The binder covered a surface of methylated-DNA--protein-cysteine methyltransferase, a DNA repair protein, made of helices and the loops between them. A structure prediction model supplied every structure and binding outcome described here, and nothing was measured in an assay.

Target sequence: MTKFTEDVLEIIKMIPSGKVMTYGQIAALANNPRGARQVSRILHSMSGKHNLPWHRVINSKGTISLTGEPGYIQAEMLSGEGIDVINKKIDLKKHLYKFD

Starting binder, a nanobody: EVQLVESGGRLVRTGGSLRLSCAASGRTFSVLVMGWFRQAPGKEREVVAAIQGNGARTWHADFVKGRFTISRDNAKNTVYLQMNSLKPEDTAVYYCAAMQFSDSGDDAEFYWGQGTQVTVSS

Folding the sequences together gives this model.
């Protein structure tokens, strides 16, 4: 497993309930700021095995990219954590998790 | 490929209780979410409850909160829906579903069971 993949997994695991992060934010924190697609692929392949809070990862527009019922489930999981989701959109100013 | 088999649907009286079961088999290691949906005649299918693949987090729709509880037995790869305080408006076909990311990596899909009928009489 690469260093980038290990860092991405660790960052995703640390996202607290009630907060979200973007793919690009995670990529930048893992020292590859152009690696947002690679973050998406890691999330896709490893969320089940590593029990990742995959529902807390969204795109830079603050939207849920999954279509249909999967997208609805992600929205409901986030709402259950106190995040306001309106038409698959989340206010990043309110809910983005910031690593300082 | 995940196969899902529901059981437990039957006729019950208003105020009664019922437990639905869904056994999962096949490639279950990549399942992200399992859930229960329902579809009444002439209505769109709606999500009732969902549970993360490992059982750590659950979600319930507002219209069933306090009455229905989703749970999972990881050793048996089985998901349950405990249904209490049943009402005639709960009458529907209940479907078990499992969610995985698509092979393309850009989206996710649900795999569906055959459905089990729940009928609540007045």
């Amino acid at each position: 497993m690469t260093k980038f993949t290990e860092d991405v997994l660790e960052i995703i695991k640390m996202i607290p309930s009630g907060k979200v992060m973007t793919y690009g934010q995670i990529a930048a924190l893992a020292n590859n700021p152009r690696g947002a697609r690679q973050v998406s692929r890691i999330l896709h392949s490893m969320s089940g095995k590593h029990n990742l809070p995959w529902h807390r990862v969204i795109n830079s527009k603050g939207t849920i990219s999954l279509t249909g019922e999967p997208g609805y489930i992600q929205a409901e999981m986030l709402s259950g954590e106190g995040i306001d989701v309106i038409n698959k959109k989340i206010d990043l100013k309110k809910h983005l998790y910031k690593f300082d | 490929e995940v196969q899902l088999v529901e059981s437990g649907g039957r006729l019950v009286r208003t105020g009664g209780s019922l437990r639905l079961s869904c056994a999962a088999s096949g490639r279950t290691f990549s399942v992200l979410v399992m859930g229960w949906f329902r579809q009444a005649p002439g209505k769109e299918r709606e999500v009732v409850a969902a549970i993360q693949g490992n059982g750590a987090r659950t979600w319930h729709a507002d219209f069933v909160k306090g009455r229905f509880t989703i749970s999972r037995d990881n050793a048996k790869n089985t998901v349950y829906l405990q249904m209490n305080s049943l009402k005639p408006e709960d009458t529907a076909v209940y479907y078990c579903a499992a969610m995985q990311f698509s092979d393309s990596g850009d989206d996710a899909e649900f795999y569906w069971g055959q459905g089990t009928q729940v009928t609540v009489s007045s």

Numbering runs sequentially along each chain, not by an antibody scheme. The target offered nonpolar surface at Trp54, Leu66, Pro70 and Ile73, along with a more polar helix bearing Arg37, Ser40 and His44. The binder's third complementarity-determining loop, CDR3, reached both regions. CDR1 lay against target Trp54, CDR2 met target Asn51, Glu76 and Met77, and framework residues rested on the target helix carrying Glu69 and Ile73.

## Variant 1: G105P and D106Y

Together, the CDR3 mutations G105P and D106Y improved predicted binding. Binder Gly105 had only grazed the target, whereas proline packed against target Arg37. Binder Asp106 gave up a salt bridge to that arginine, but the tyrosine lay against target Tyr23 and Ser40, and its backbone hydrogen-bonded to Ser40, His44 and Ser65. Elsewhere, binder Arg45 gained a salt bridge to target Glu69. A stiffer, better-packed loop may explain the gain, though neither mutation was tested alone. This variant became the running best.

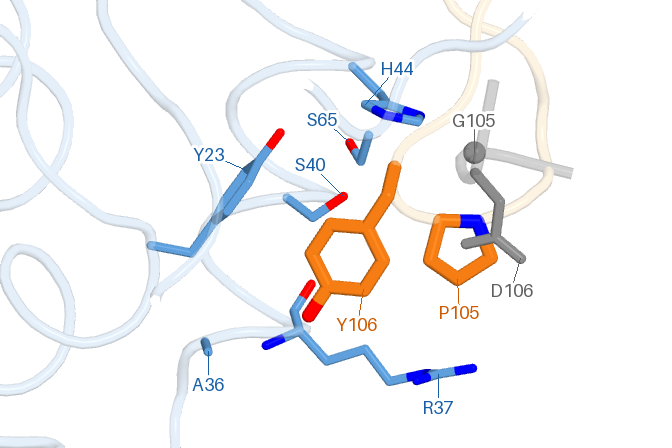
G105P and D106Y are shown with old side chains in gray, new ones in orange, and target residues, including Tyr23, Arg37 and Ser40, in blue. Each close-up shows one of several predicted models, with close polar atoms joined by dashes; the text follows the consensus of the predictions, so the two can differ.

## Variant 2: F101Y

F101Y in CDR3 was expected to reduce affinity greatly. Binder Phe101 had nestled against target Leu43, His44, Ser47 and Trp54, and with tyrosine the binder could not be placed reliably. The added hydroxyl may have been hard to accommodate in this partly nonpolar site.

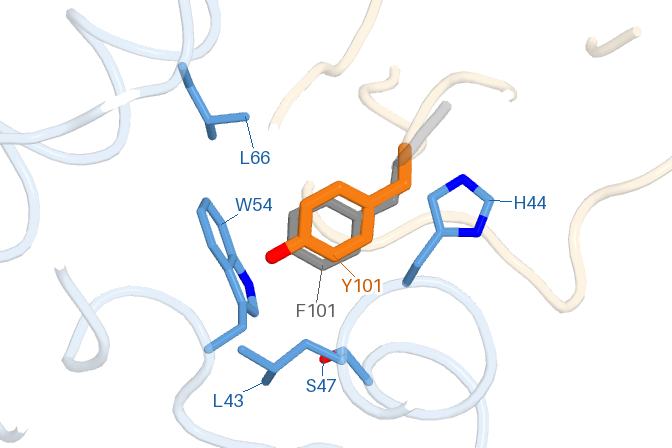
F101Y is shown beside target Leu43, His44, Ser47 and Trp54.

## Variant 3: F110K

F110K, late in CDR3, made a far poorer predicted binder. The phenylalanine had covered target Glu69, Pro70 and Ile73, and the lysine variant yielded no dependable complex. Although lysine could in principle pair with the glutamate, nonpolar cover for the proline and isoleucine probably mattered more.

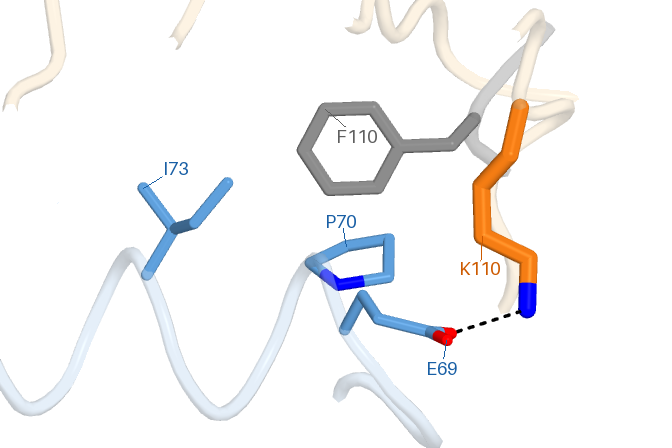
F110K appears with target Glu69, Pro70 and Ile73.

## Variant 4: F101L and P105Y

Predicted binding fell sharply with F101L and P105Y in CDR3. The pair removed the ring lying against target His44 and Trp54 and the proline beside target Arg37, and the resulting binding mode was uncertain. Lost aromatic packing, a changed loop shape or both could have been responsible.

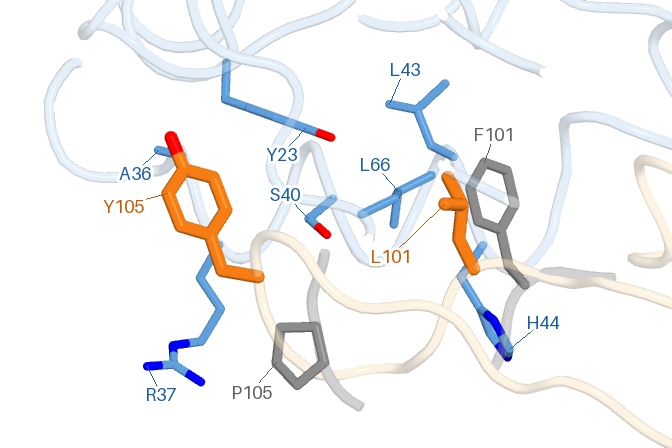
F101L and P105Y are drawn with target residues including Arg37, Leu43 and His44.

## Variant 5: V33I

The CDR1 mutation V33I was predicted to be harmful. Binder Val33 had touched target Trp54 and Ile73, but no trustworthy arrangement emerged for isoleucine. Since both side chains are nonpolar and branched, the site may simply have lacked room for another carbon.

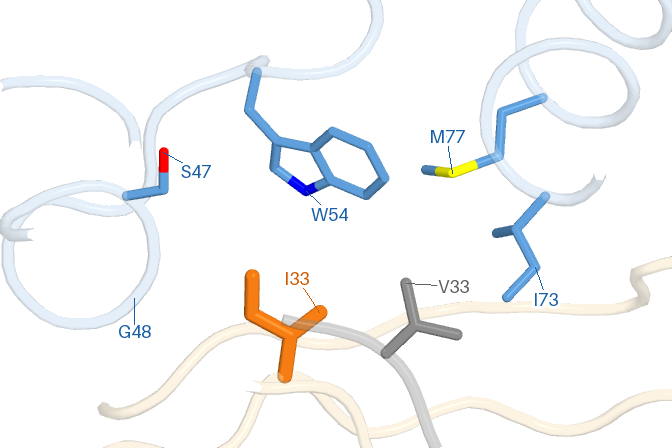
V33I is shown near target Trp54, Ile73 and Met77.

## Variant 6: S102A and A108V

Combining S102A and A108V in CDR3 strongly reduced predicted binding. Binder Ser102 had made a backbone hydrogen bond to target His44, while binder Ala108 fitted against target Leu66 and Pro70. The new contacts could not be established. Valine may have crowded a close fit, but its effect could not be separated from that of S102A.

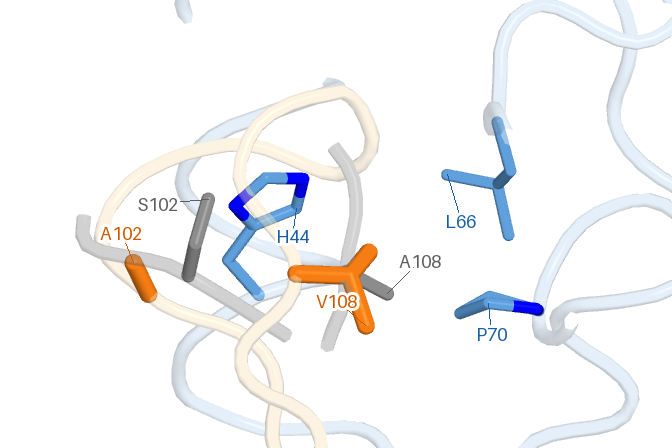
S102A and A108V are laid onto the earlier design's pose, beside target His44, Leu66 and Pro70.

## Variant 7: F29Q and Y106V

F29Q in CDR1 and Y106V in CDR3 left predicted binding about unchanged. Binder residue 29 only brushed target Gly48 and Lys49 in either form. Binder Val106 made no lasting contact, giving up the tyrosine's backbone hydrogen bonds and its packing against target Tyr23 and Ser40. The contacts did not explain why this loss was tolerated, and neither mutation was kept.

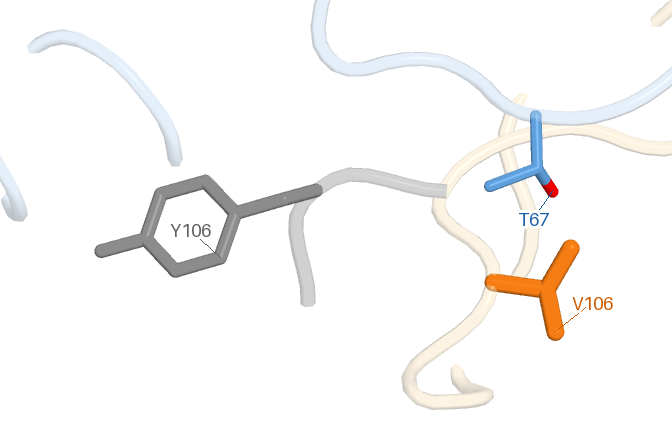
Y106V appears near target Thr67, with the old binder laid onto the new pose.

## Variant 8: F110L

F110L was expected to enhance affinity. Leucine covered the same target residues as phenylalanine, namely Glu69, Pro70 and Ile73. In the binder's framework, Phe37 now reached target Ile73 and Val47 reached target Glu76, although some CDR1 and CDR2 contacts were lost. A smaller side chain that remained nonpolar, unlike lysine, may have let the framework settle against this helix. The mutation was carried forward.

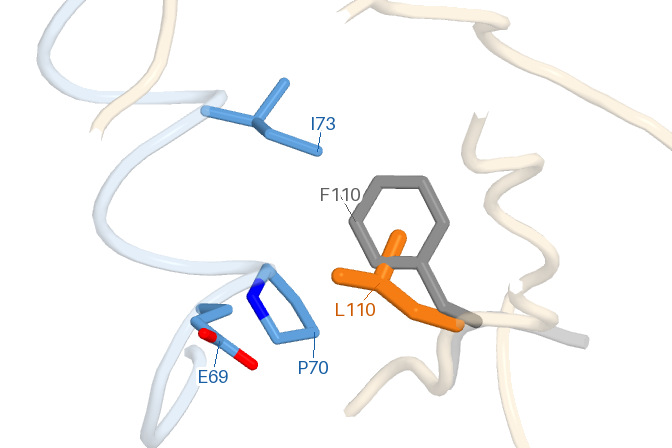
F110L is drawn against target Glu69, Pro70 and Ile73.

## Variant 9: M99V

M99V, at the start of CDR3, was predicted to be very harmful. Binder Met99 had spanned target Trp54, Pro70 and Ile73, and the valine variant had no convincing placement. A short, branched side chain probably could not reach across this patch as flexible methionine did.

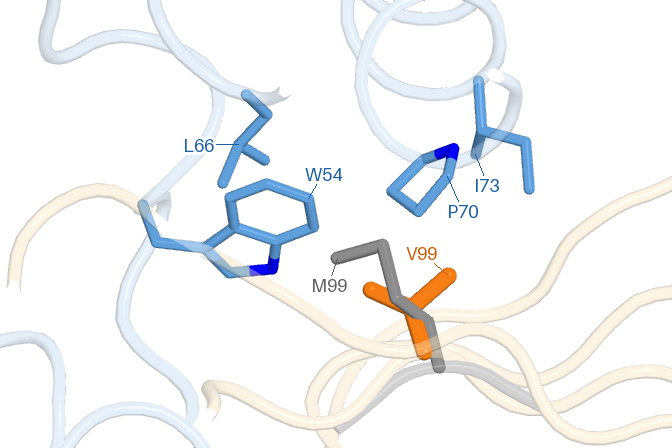
M99V is shown among target Trp54, Leu66, Pro70 and Ile73.

## Variant 10: F101A

With F101A, the nanobody was a much poorer predicted binder. Alanine removed the whole ring that had contacted target Leu43, His44 and Trp54, and the complex could no longer be modelled with confidence. A methyl group presumably left too much of the site unfilled.

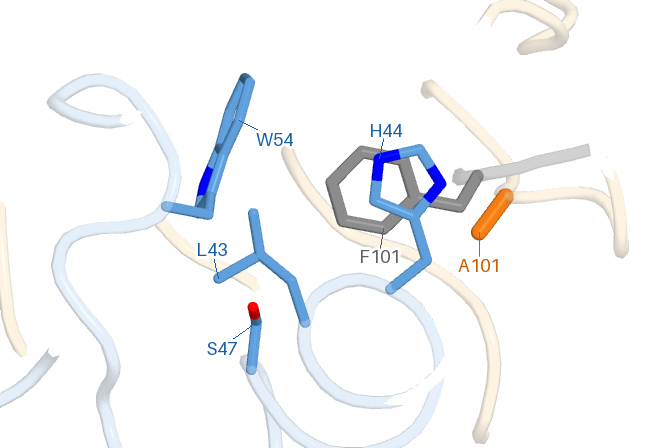
F101A appears beside target Leu43, His44, Ser47 and Trp54.

## Variant 11: L32Q and Y106D

L32Q in CDR1, paired with the reversion Y106D, reduced predicted binding. Binder residue 32 traded packing against target Ser47 and Trp54 for a hydrogen bond to the backbone of target Gly48. Binder Asp106 hydrogen-bonded to target Ser65 but lost the tyrosine's contacts with Tyr23, Ser40 and His44. The new polar bonds apparently did not repay the lost packing, though each mutation's share remained unknown.

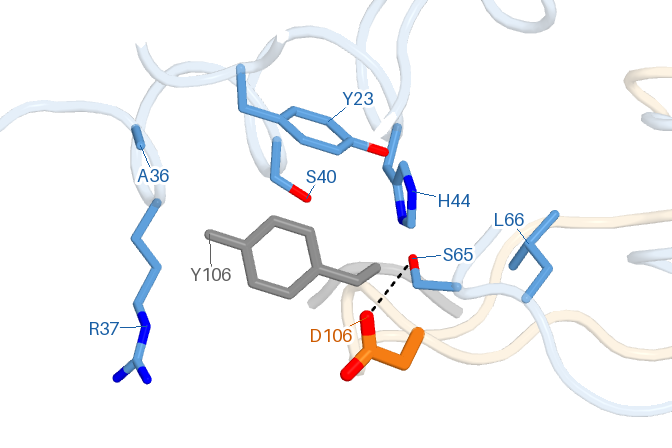
Y106D is shown with target residues including Tyr23, Ser40 and Ser65.

## Variant 12: F101V and S104T

The CDR3 pair F101V and S104T was expected to reduce affinity severely. Binder Phe101 had sat against target Leu43, His44 and Trp54, whereas binder Ser104 only skimmed His44. No reliable structure resulted. Loss of the ring would fit the earlier results at position 101, but the threonine may also have contributed.

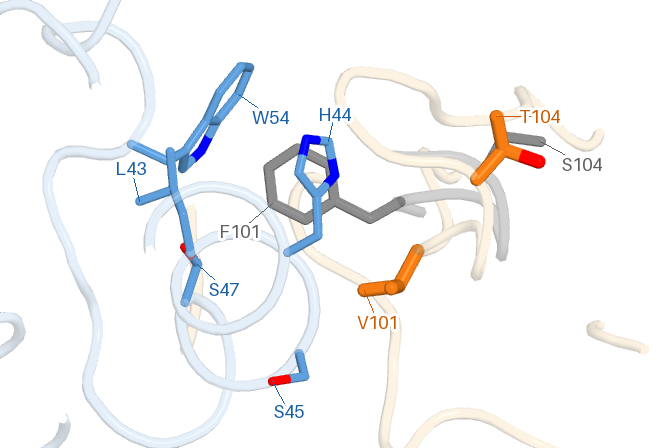
F101V and S104T are drawn near target Leu43, His44 and Trp54.

## Variant 13: F101Y

F101Y, now made in the running best carrying Leu110, gave a poorer predicted binder. This time the complex could be modelled, and tyrosine kept contact with target Leu43 and His44 but lost Trp54. Binder Tyr106 also shifted a backbone hydrogen bond from target His44 to Ser65. The hydroxyl may have displaced the ring and disturbed the loop around it.

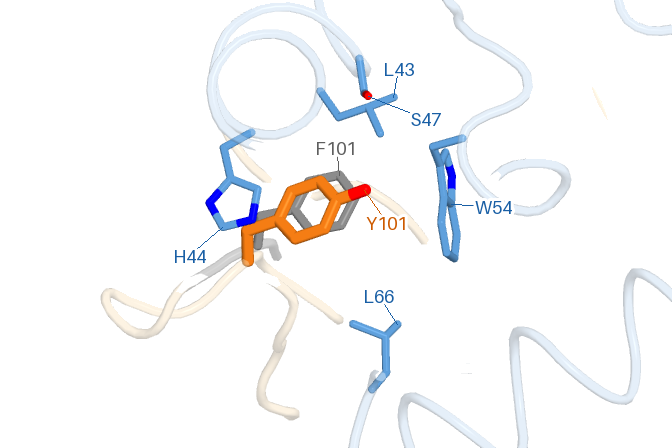
F101Y appears with target Leu43, His44, Trp54 and Leu66.

## Variant 14: Y106F

Y106F was predicted to be harmless, with no clear gain. Phenylalanine preserved both the packing against target Tyr23 and Ser40 and the backbone hydrogen bonds to Ser40 and His44. The hydroxyl therefore seemed dispensable in this design, although the running best retained tyrosine.

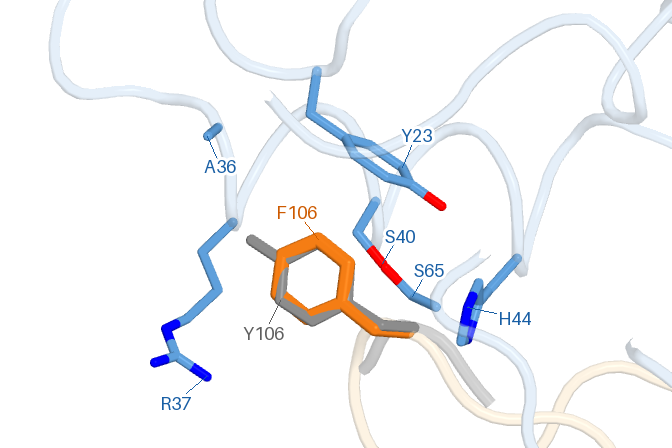
Y106F is shown beside target Tyr23, Ser40 and His44.

## Variant 15: F101L and Y106H

Predicted binding was greatly reduced by F101L with Y106H. Binder Leu101 touched target His44 and Leu66, abandoning Leu43 and Trp54. Binder His106 lost the tyrosine's contacts and only grazed the target loop from Ser65 to Thr67. Both parts of CDR3 seemed to have slipped, so neither mutation could take the blame alone.

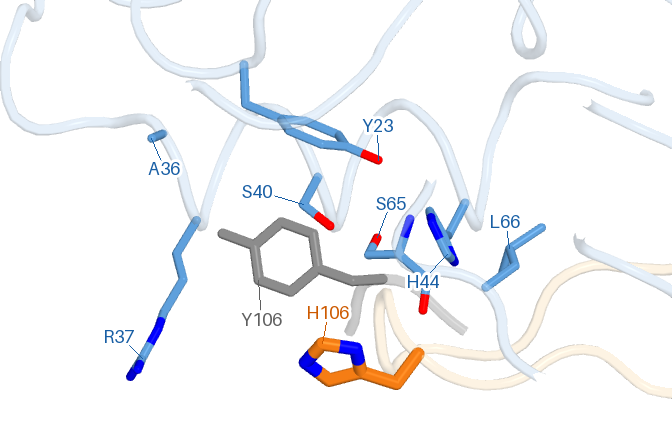
Y106H is drawn with target residues including Tyr23, Ser40, Ser65 and Leu66.

## Variant 16: L32I

L32I in CDR1 produced a better predicted binder. Leucine had contacted target Ser47 and Trp54, while isoleucine kept only Trp54. Branching closer to the backbone may have suited the tryptophan's surface, but no new contact accounted for the gain. Ile32 joined the running best.

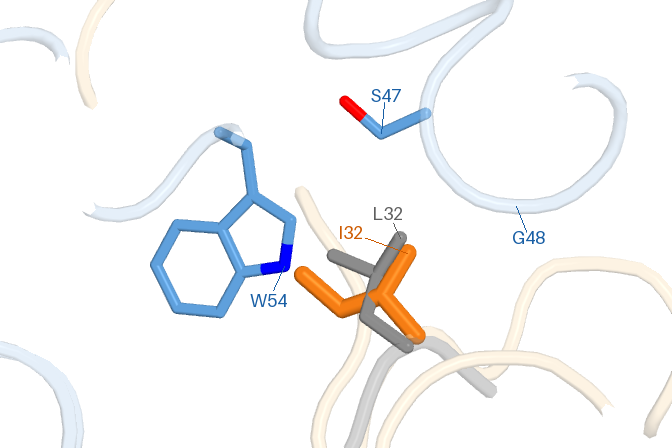
L32I appears near target Ser47, Gly48 and Trp54.

## Variant 17: D107T

The CDR3 mutation D107T was predicted to be helpful. Aspartate and threonine alike made only glancing contact with target His44 and Leu66, so the contacts offered no explanation. Removing a charge may have lowered the cost of shedding water near the interface. This mutation was also kept.

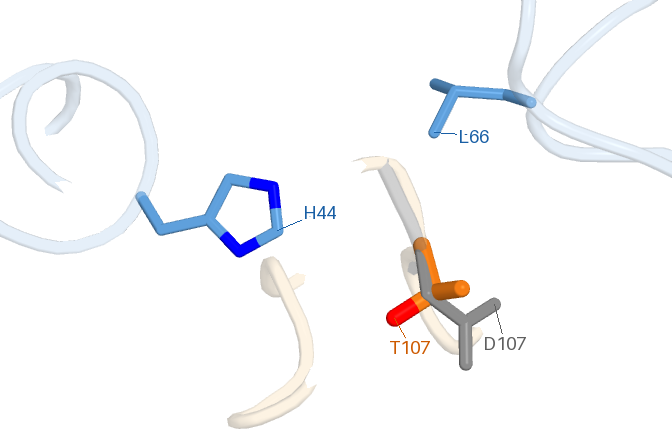
D107T is shown with target His44 and Leu66.

## Variant 18: G53W and S102G

G53W in CDR2 and S102G in CDR3 were together expected to enhance affinity. Binder residue 53 had no persistent target contact before or after, and binder Gly102 kept serine's backbone hydrogen bond to target His44. The changes lay elsewhere: binder Pro105 reached target Arg41, and binder Asn54 and Tyr106 gained hydrogen bonds to target Asn51 and Ala36, respectively, while binder Val33 and Gln52 lost contacts. Either mutation may have acted by adjusting loop shape, and both entered the running best.

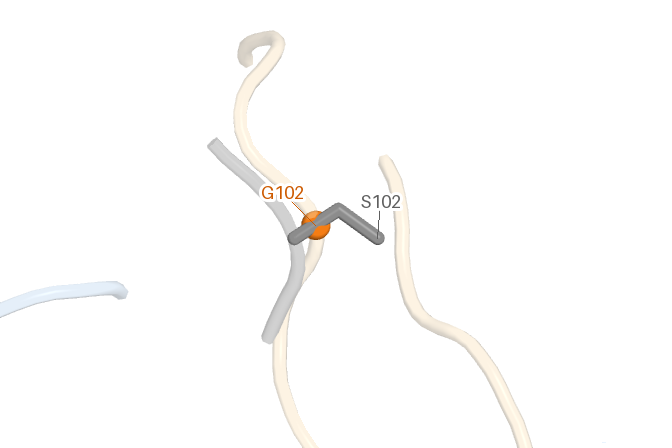
S102G is shown with no target residue close enough to be drawn.

## Variant 19: Y106S

Y106S reduced predicted binding. By now binder Tyr106 packed against target Tyr23, Arg37, Ser40 and Ser65 and hydrogen-bonded to the backbones of Ala36 and Arg37. Serine scarcely reached the target, and binder Phe101 also lost contact with target Leu43. A small polar side chain probably gave the loop too little support, and tyrosine stayed.

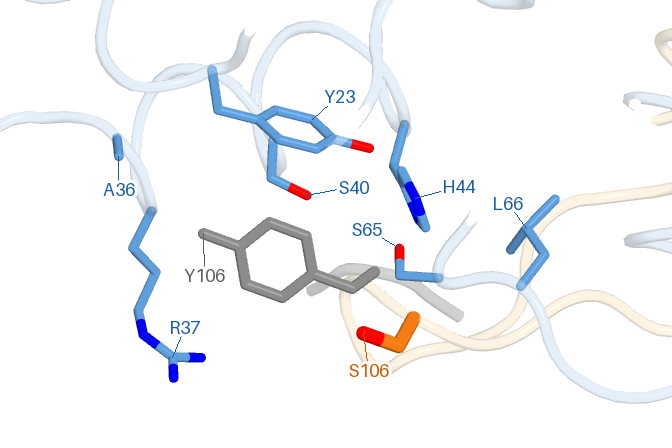
Y106S is drawn beside target Tyr23, Arg37, Ser40 and Ser65.

## The resulting design

Variant 18 was the best design overall, a far better predicted binder than the starting nanobody, with a confidently modelled interface. It carried L32I, G53W, S102G, G105P, D106Y, D107T and F110L.

Final sequence: EVQLVESGGRLVRTGGSLRLSCAASGRTFSVIVMGWFRQAPGKEREVVAAIQWNGARTWHADFVKGRFTISRDNAKNTVYLQMNSLKPEDTAVYYCAAMQFGDSPYTAELYWGQGTQVTVSS

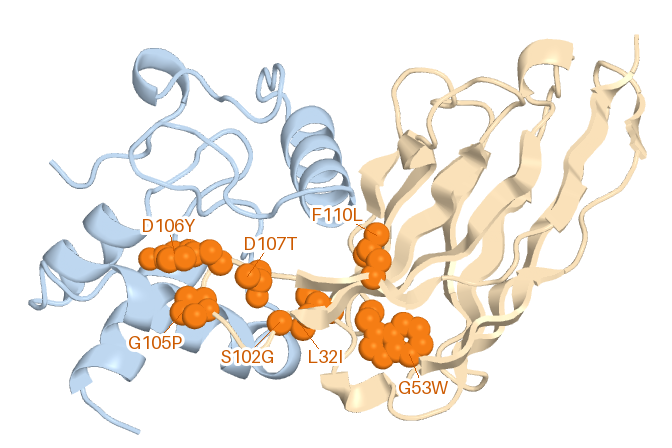
The whole final complex is shown with the target in pale blue, the binder in pale orange, and side chains that differ from the start as orange spheres.

## What this target wanted from a binder

The predictions favored closely sized nonpolar side chains over target Trp54, Pro70 and Ile73. Binder position 101 did best with phenylalanine, since both removing the ring and adding a hydroxyl were harmful. Methionine was preferred to valine at binder position 99, valine to isoleucine at 33, isoleucine to leucine at 32, and leucine to phenylalanine at 110. Binder Ala108 and framework residues Phe37, Val47 and Trp112 extended this packing, while binder Arg45 paired with target Glu69, though none of these was tested alone.

Along the target helix bearing Arg37 and His44, the predictions favored a CDR3 with Pro105 and Tyr106 that combined packing with backbone hydrogen bonds. Binder position 106 was more forgiving than 101, accepting phenylalanine and, alongside F29Q, even valine. Threonine was preferred to aspartate at binder position 107, and Trp53 with Gly102 helped as a pair, so residues with little side-chain contact also deserved attention.

The predictions argued against replacing binder Phe101, shortening Met99, enlarging Val33, or putting lysine at 110 or a small polar residue at 106. Above all, they disfavored giving up well-fitted nonpolar packing, even where a charge pair or a new hydrogen bond was on offer.